# Mutating a nanobody against a Chromatiaceae carboxypeptidase-like regulatory domain

The nanobody covered a sheet of strands and an adjoining loop on a carboxypeptidase-like regulatory domain-containing protein from Chromatiaceae, of which the sequence below may be just one domain. This surface mixed charged side chains with small nonpolar patches. All structures and binding outcomes here were computed, so experiments might tell a different story.

Target: QPPVPLPDPSTARRLPGQSSLGVPHISGGIGASEREAMEQVKDQYNLRLLFAVAGSGSYLSNIRVEIQDAAGPTLLTTVTVGPWFYANLTPGDYELRVEHAGRIQVRQVRVPPSGALSEAFYWPAL

Starting nanobody: QVQLVESGGGLVQAEGSLRLSCLVSGDVFSDAFLGWYRQAPGKQREFVARILASGSTYYADSVRGRFTISKDNSKKTLYLQMGSLQPEDTAVYYCRLTLFGVYWGQGTQVTVSS

The two are predicted to dock like this:
């Protein structure tokens, strides 16, 4: 399946009313000390994502992440700097879009009113 | 180089119907968030309807029950079926696509006369 050509980010336009607040989020986890640091703060985040190669489980970084509130105004678009990504979202339904090497995965999730949701995304080896 | 082209607007009497279309260029249609927004004179652009990549639909309270959003992935076209139109629905209607960035169409005018 060929990679999907992605739109040039320089042509993106900011939506009126799309997001009035920033979404707290972090990414990282390349090395053990970075993973320890993220473990210490993970309870501040109710969405936790992991990105890896299918089969081998090798961790992936530089994942484009876009999170769209299903009914509300929240939109987050960012690029991860490691295999772990945490965000703090208002509870509700969201569509997650993640991309690695031109391959996009989309998943509908419900962020709970308490606790956290953990999701993993896997890509075939390059 | 995503481009969105709306069509189907026009003048219609109250209680009438219109169907708006938005043709999307490129091969990104099926993975995108798609929606309709509108802007009446002197007002801010407001959300009308959204269809997620999954196909799930959401509507503003003011149009729920009267408008239906749908899409056809093979034709790369987003639709808005508008029924029971009222003068308050008069606005420029915009197609929006979100895929690692936000893209807008040029808009199509809908005018509902009493």
């Amino acid at each position: 399946q060929p990679p999907v050509p992605l739109p040039d980010p320089s042509t993106a336009r900011r939506l009126p009313g799309q997001s009035s607040l920033g979404v707290p989020h972090i990414s990282g986890g390349i090395g053990a000390s970075e993973r320890e640091a993220m473990e210490q703060v993970k309870d501040q985040y109710n969405l936790r994502l992991l990105f890896a190669v299918a089969g081998s489980g090798s961790y992936l970084s530089n994942i484009r992440v876009e999170i769209q509130d299903a009914a509300g105004p929240t939109l987050l678009t960012t690029v991860t700097v490691g295999p772990w990504f945490y965000a703090n979202l208002t509870p509700g339904d969201y569509e997650l879009r993640v991309e690695h090497a031109g391959r996009i995965q989309v998943r509908q999730v419900r962020v709970p009113p308490s606790g956290a949701l953990s999701e993993a995304f896997y890509w075939p080896a390059l | 180089q995503v481009q969105l082209v709306e069509s189907g607007g026009g003048l219609v009497q109250a209680e009438g119907s219109l169907r708006l279309s938005c043709l999307v260029s490129g091969d990104v249609f099926s993975d995108a968030f798609l929606g309709w927004y509108r802007q009446a004179p002197g007002k801010q652009r407001e959300f009308v309807a959204r269809i997620l990549a999954s196909g799930s639909t959401y509507y503003a309270d003011s149009v729920r029950g009267r408008f239906t959003i749908s899409k056809d992935n093979s034709k790369k076209t987003l639709y808005l079926q508008m029924g029971s139109l009222q003068p308050e629905d008069t606005a420029v209607y915009y197609c929006r696509l979100t895929l690692f960035g936000v893209y807008w169409g040029q808009g199509t005018q809908v005018t509902v006369s009493s």

Numbering is sequential along each chain, with no antibody scheme applied. Mutations were always in the nanobody, and each mutant was built from and compared with the incumbent, the best design up to that point.

## 1. Positions 32 and 50

The first mutant combined A to F at position 32 in CDR1 with R to H at position 50 in CDR2. A32 had grazed target R97, while R50 had hydrogen-bonded to the backbone of target A70.

It scored below the starting design and had no reliable docking arrangement. Histidine may have been too short to reach the loop, or phenylalanine too bulky.

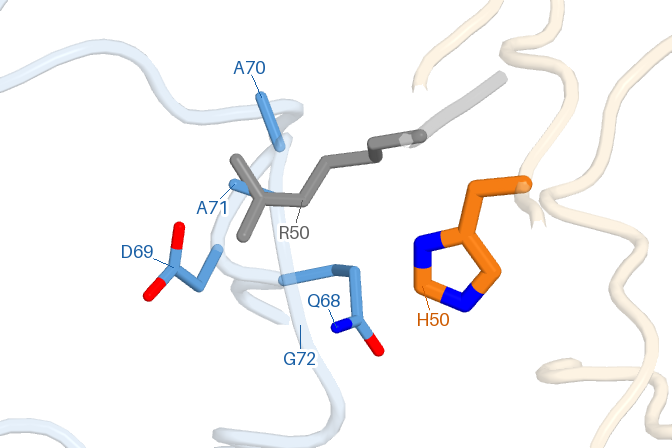
R to H at position 50 near target Q68 and A70 to G72, with the old side chain gray, the new one orange and target residues blue. These views use one predicted model apiece and draw its polar contacts as dashes; only those that persist from model to model count as bonds in the text.

## 2. Positions 52 and 100

L to M at position 52 was paired with F to M at position 100 in CDR3. L52 had rested against target A70 and E95. F100 had lain across a broad patch including target R64, V65, E66, R97, E99 and I104, with a backbone hydrogen bond to E66.

Predicted binding was reduced, and the pose was uncertain. Flexible methionine may have replaced the flat ring poorly, though either mutation could have been responsible.

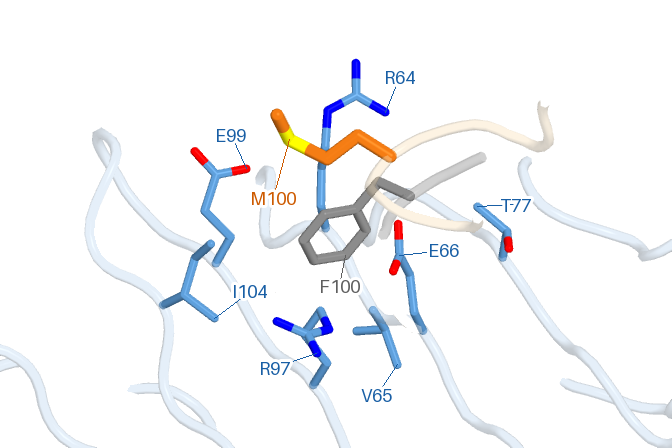
F to M at position 100 amid target R64, E66, R97, E99 and I104.

## 3. Positions 33 and 101

Next came F to S at position 33 and G to S at position 101. F33 had touched target Q68 and E95, and G101 had made a backbone hydrogen bond to target E66.

The modelled interface improved, and this mutant became the incumbent. In a shifted pose, S33 hydrogen-bonded to Q68, while S101 had no consistent partner. Binder D31 traded its backbone bond to target R97 for contact with V106, F100 reached target T77, and T98 left target L75. A small hydroxyl plausibly suited the polar Q68 better than a ring did.

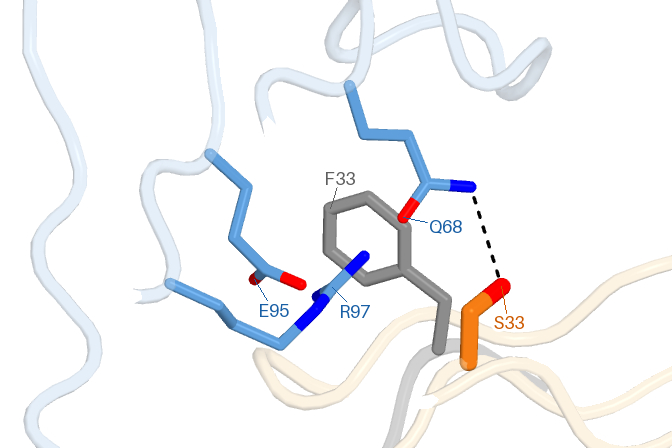
F to S at position 33 beside target Q68, E95 and R97.

## 4. Position 58

The lone mutation was Y to F at position 58, where tyrosine had leaned on target A71.

Predicted binding was essentially unchanged, so Y58 stayed. F58 touched both A70 and A71, suggesting that the ring served these alanines without needing a hydroxyl.

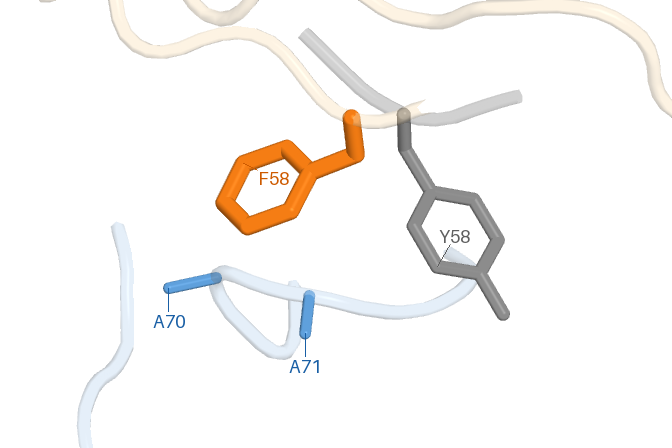
Y to F at position 58 against target A70 and A71.

## 5. Position 33

S to F at position 33 restored the original residue in place of the serine bonded to target Q68.

This mutant scored far below the incumbent and could not be placed confidently. With S101 present, serine was therefore strongly preferred at 33, perhaps because the shifted pose left little room for a ring.

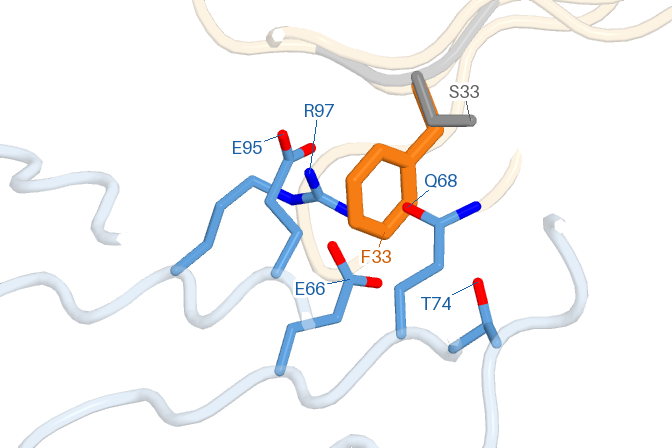
S to F at position 33, laid onto the earlier pose near target E66, Q68, E95 and R97.

## 6. Positions 50 and 100

R to Q at position 50 accompanied F to D at position 100. R50 had by then been lying against target G72, and F100 still covered its broad patch.

The pair was predicted to destabilize the complex severely, and no dependable pose emerged. Aspartate probably sacrificed nonpolar coverage while bringing negative charge near target E66 and E99, although its effect was not isolated.

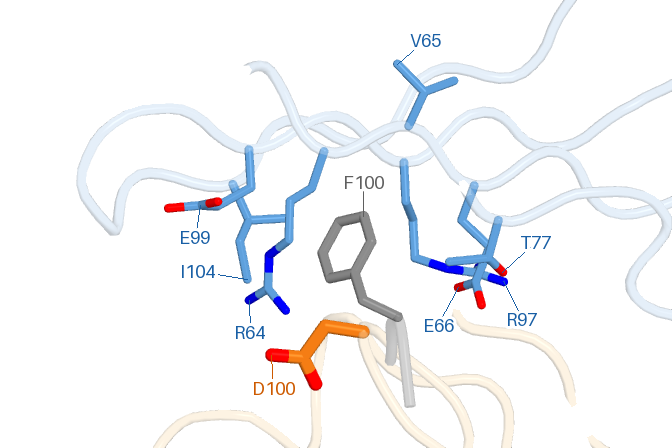
F to D at position 100, laid onto the earlier pose among target R64, E66, R97 and E99.

## 7. Positions 53 and 99

This mutant carried A to H at position 53 and L to Y at position 99. The backbone of A53 had bonded to target E95, and L99 had touched target I104.

It scored about level with the incumbent and was not kept. H53 retained the backbone bond and reached target V106, while Y99 contacted R97 and I104. The pose moved, restoring the bonds from binder D31 to R97 and from R50 to A70, but breaking the one from S33 to Q68. Gains and losses may have cancelled.

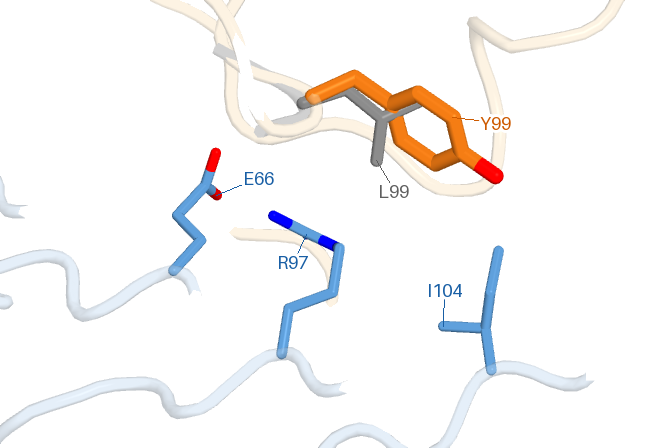
L to Y at position 99 near target E66, R97 and I104, with the old binder laid onto the new pose.

## 8. Positions 33 and 98

S to T at position 33 went in with T to I at position 98. S33 had bonded to target Q68, whereas T98 had only brushed target E66 and T74.

The result was expected to be a much weaker binder, with no trustworthy pose. Both mutations added bulk near the same strand and may have crowded it.

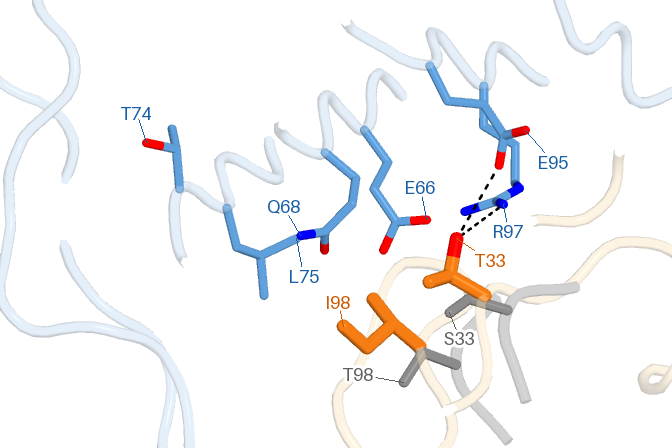
S to T at position 33 and T to I at position 98 near target E66, Q68 and T74.

## 9. Positions 50 and 58

Here the mutations were R to E at position 50 and Y to V at position 58, which had contacted target G72 and A71, respectively.

The modelled interface deteriorated. Yet E50 formed a salt bridge with target R13 and a hydrogen bond to Q68, and V58 still touched A71. Binder L52 and S54 also gained interactions with target E95, while F100 lost T77. These contacts did not readily explain the decline.

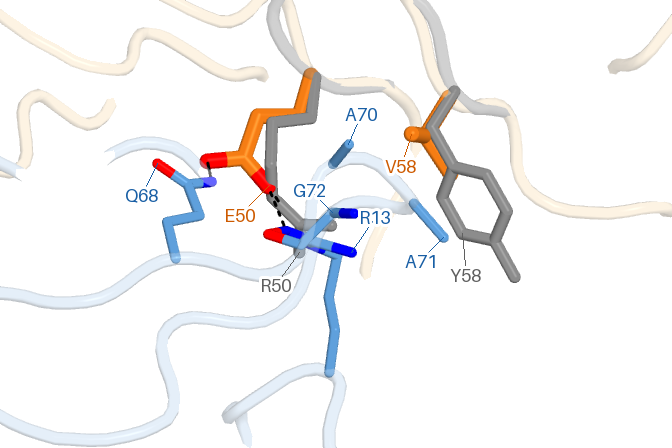
R to E at position 50 and Y to V at position 58 near target R13, Q68 and A71, with the old binder laid onto the new pose.

## 10. Positions 50 and 99

R to Y at position 50 and L to F at position 99 replaced the residues lying against target G72 and I104.

Predicted binding fell sharply, and the placement was unresolved. Since mutant 7 had accommodated a ring at 99, suspicion fell somewhat more on losing the long, flexible arginine.

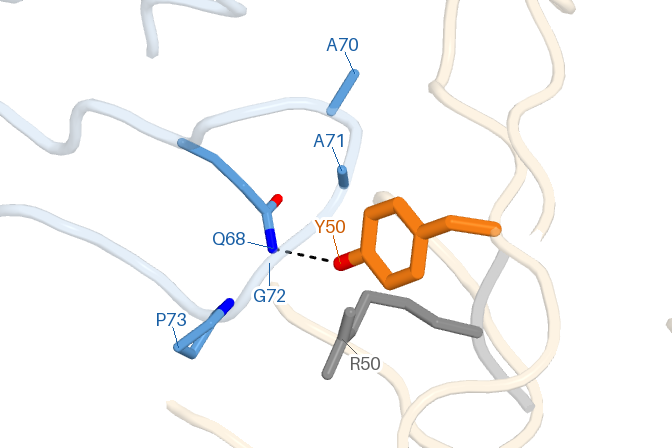
R to Y at position 50 beside target Q68 and A70 to P73.

## 11. Positions 98 and 100

Within CDR3, T to W at position 98 joined F to L at position 100. T98 had skimmed target E66 and T74, and F100 had spanned the strands bearing E66 and R97.

The mutant scored well below the incumbent, without a convincing pose. Tryptophan may have been too large, and leucine may have covered too little.

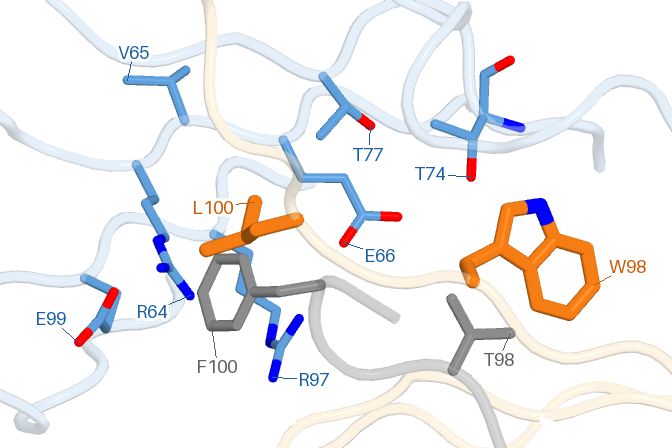
T to W at position 98 and F to L at position 100 near target R64, E66, T74 and R97.

## 12. Positions 52 and 99

L to E at position 52 was combined with L to I at position 99. The leucines had touched target A70 and I104, respectively.

A large destabilization was predicted, and the docking was indeterminate. Repulsion between E52 and target E95 was plausible, but isoleucine's branching could also have disturbed CDR3.

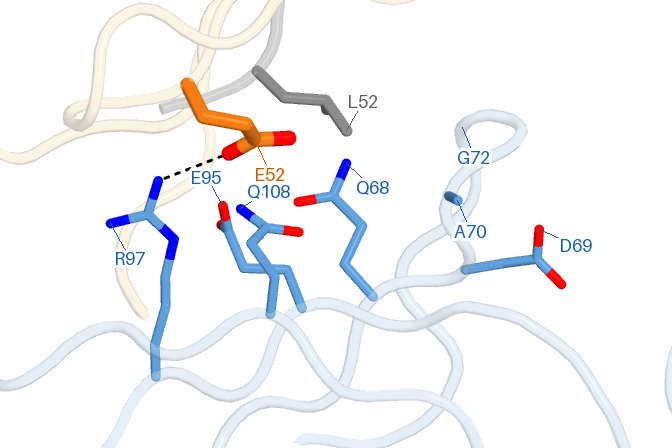
L to E at position 52 near target Q68, A70, E95 and R97.

## 13. Position 54

S to H at position 54 altered a residue that had touched target Q108 and bonded to E95 through its backbone.

The score hardly moved, and the incumbent stood. H54 kept the backbone bond and added hydrogen bonds to E95 and Q108, while binder L52 gained contact with E95. The new bonds perhaps only replaced bonds to water.

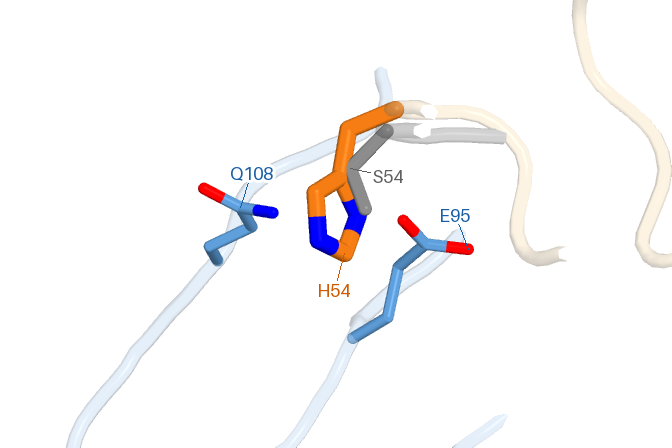
S to H at position 54 beside target E95 and Q108, with the old binder laid onto the new pose.

## 14. Positions 52 and 99

This time L to R at position 52 came with L to F at position 99, again replacing the partners of target A70 and I104.

The modelled interface deteriorated badly, leaving no credible pose. Either charge may have been unwelcome against A70, although both charged variants at 52 also carried a mutation at 99.

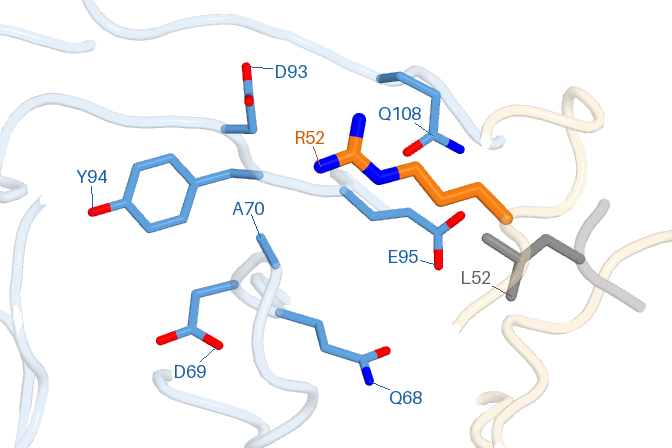
L to R at position 52 near target A70, D93 and E95.

## 15. Positions 53 and 98

The mutations were A to I at position 53 and T to V at position 98. A53 had made its backbone bond to target E95, and T98 had lightly touched E66 and T74.

Much weaker binding was expected, and the model found no settled placement. Valine is about the size of threonine, so the lost hydroxyl may have mattered, as may branching at 53.

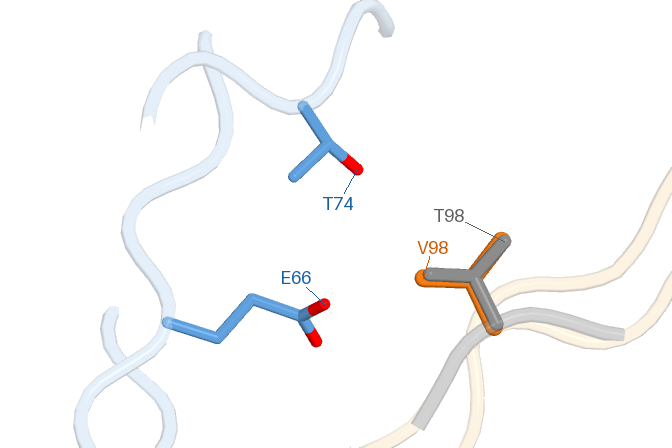
T to V at position 98, laid onto the earlier pose by target E66 and T74.

## 16. Position 31

D to Y at position 31 changed a CDR1 residue that had sat against target I104 and V106.

This mutant scored far above the incumbent and replaced it. Y31 kept the same partners, and binder L52 gained contact with target E95. An aromatic ring probably covered the two nonpolar side chains much better than a carboxylate, which is costly to strip of water.

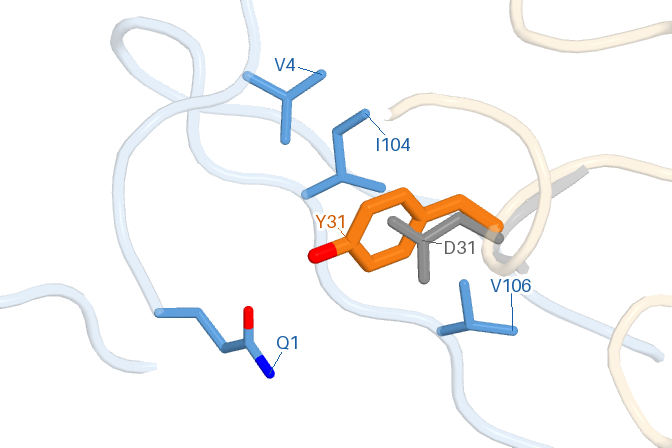
D to Y at position 31 by target I104 and V106, with the old binder laid onto the new pose.

## 17. Positions 33 and 52

S to N at position 33 was paired with L to V at position 52. S33 had bonded to target Q68, and L52 had contacted Q68, A70 and E95.

Predicted binding was greatly reduced. In a shifted pose, N33 touched Q68 without a hydrogen bond, and V52 retained only E95. Valine's shorter reach, the lost bond or both could have contributed.

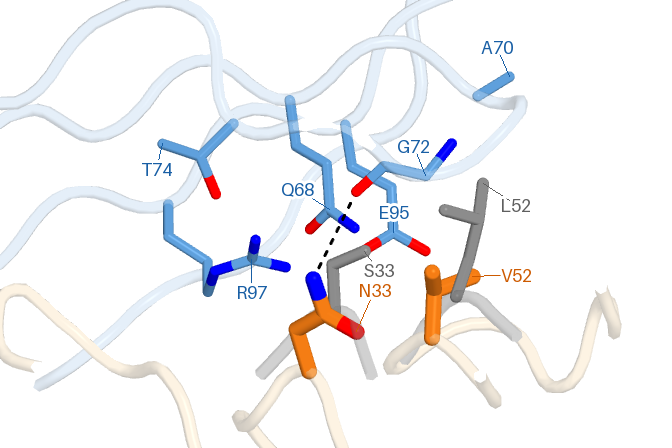
S to N at position 33 and L to V at position 52 near target Q68, A70 and E95.

## 18. Positions 28 and 101

V to N at position 28 accompanied S to G at position 101. V28 had lacked a stable target partner, and S101 had just grazed target E66.

The pair was predicted to stabilize the complex and was kept. N28 met target I104, and G101 recovered its backbone bond to E66, possibly through glycine's greater flexibility. As the pose shifted, binder R50 bonded to the A70 backbone and T98 regained target L75. S33 still touched Q68 but lost its hydrogen bond, while L52 left Q68 and L99 left I104. Neither mutation could be credited alone.

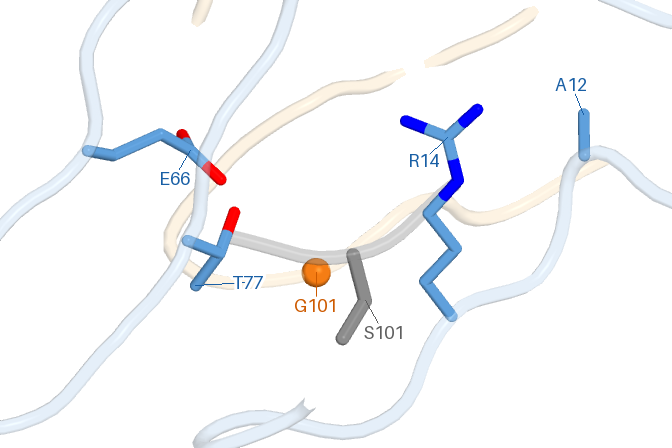
S to G at position 101 near target E66 and T77.

## What the predictions favor on this target

The best design overall was mutant 18: QVQLVESGGGLVQAEGSLRLSCLVSGDNFSYASLGWYRQAPGKQREFVARILASGSTYYADSVRGRFTISKDNSKKTLYLQMGSLQPEDTAVYYCRLTLFGVYWGQGTQVTVSS

It scored far above the start and had a confidently modelled interface. Its net mutations were V to N at position 28, D to Y at position 31 and F to S at position 33.

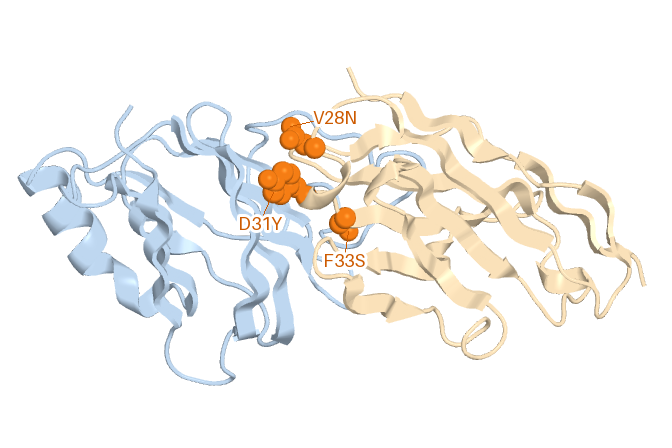
The final complex, with the target pale blue, the binder pale orange and side chains that differ from the start as orange spheres.

The predictions favored two aromatic anchors: binder Y31 on target I104 and V106, and F100 across the patch around R64, E66, R97 and E99. Position 31 had the cleaner evidence, since F100 was only ever replaced alongside another mutation. Backbone hydrogen bonds tied binder L99, F100 and G101 to target E66, and binder A53 and S54 to target E95.

Around these, the models preferred a small serine at 33 facing target Q68, a long arginine at 50 reaching the A70 and G72 backbone, leucine at 52 and threonine at 98. N28 and G101 were favored as a pair, while histidine at 54 and phenylalanine at 58 made little difference.

The predictions argued against aspartate at 31 and, more tentatively, against bulk at 33, charge at 52, nonpolar replacements at 98 and losing the ring at 100. Extra hydrogen bonds or a salt bridge did not guarantee a better predicted binder, and the clearest gain came from matching a nonpolar patch with a ring.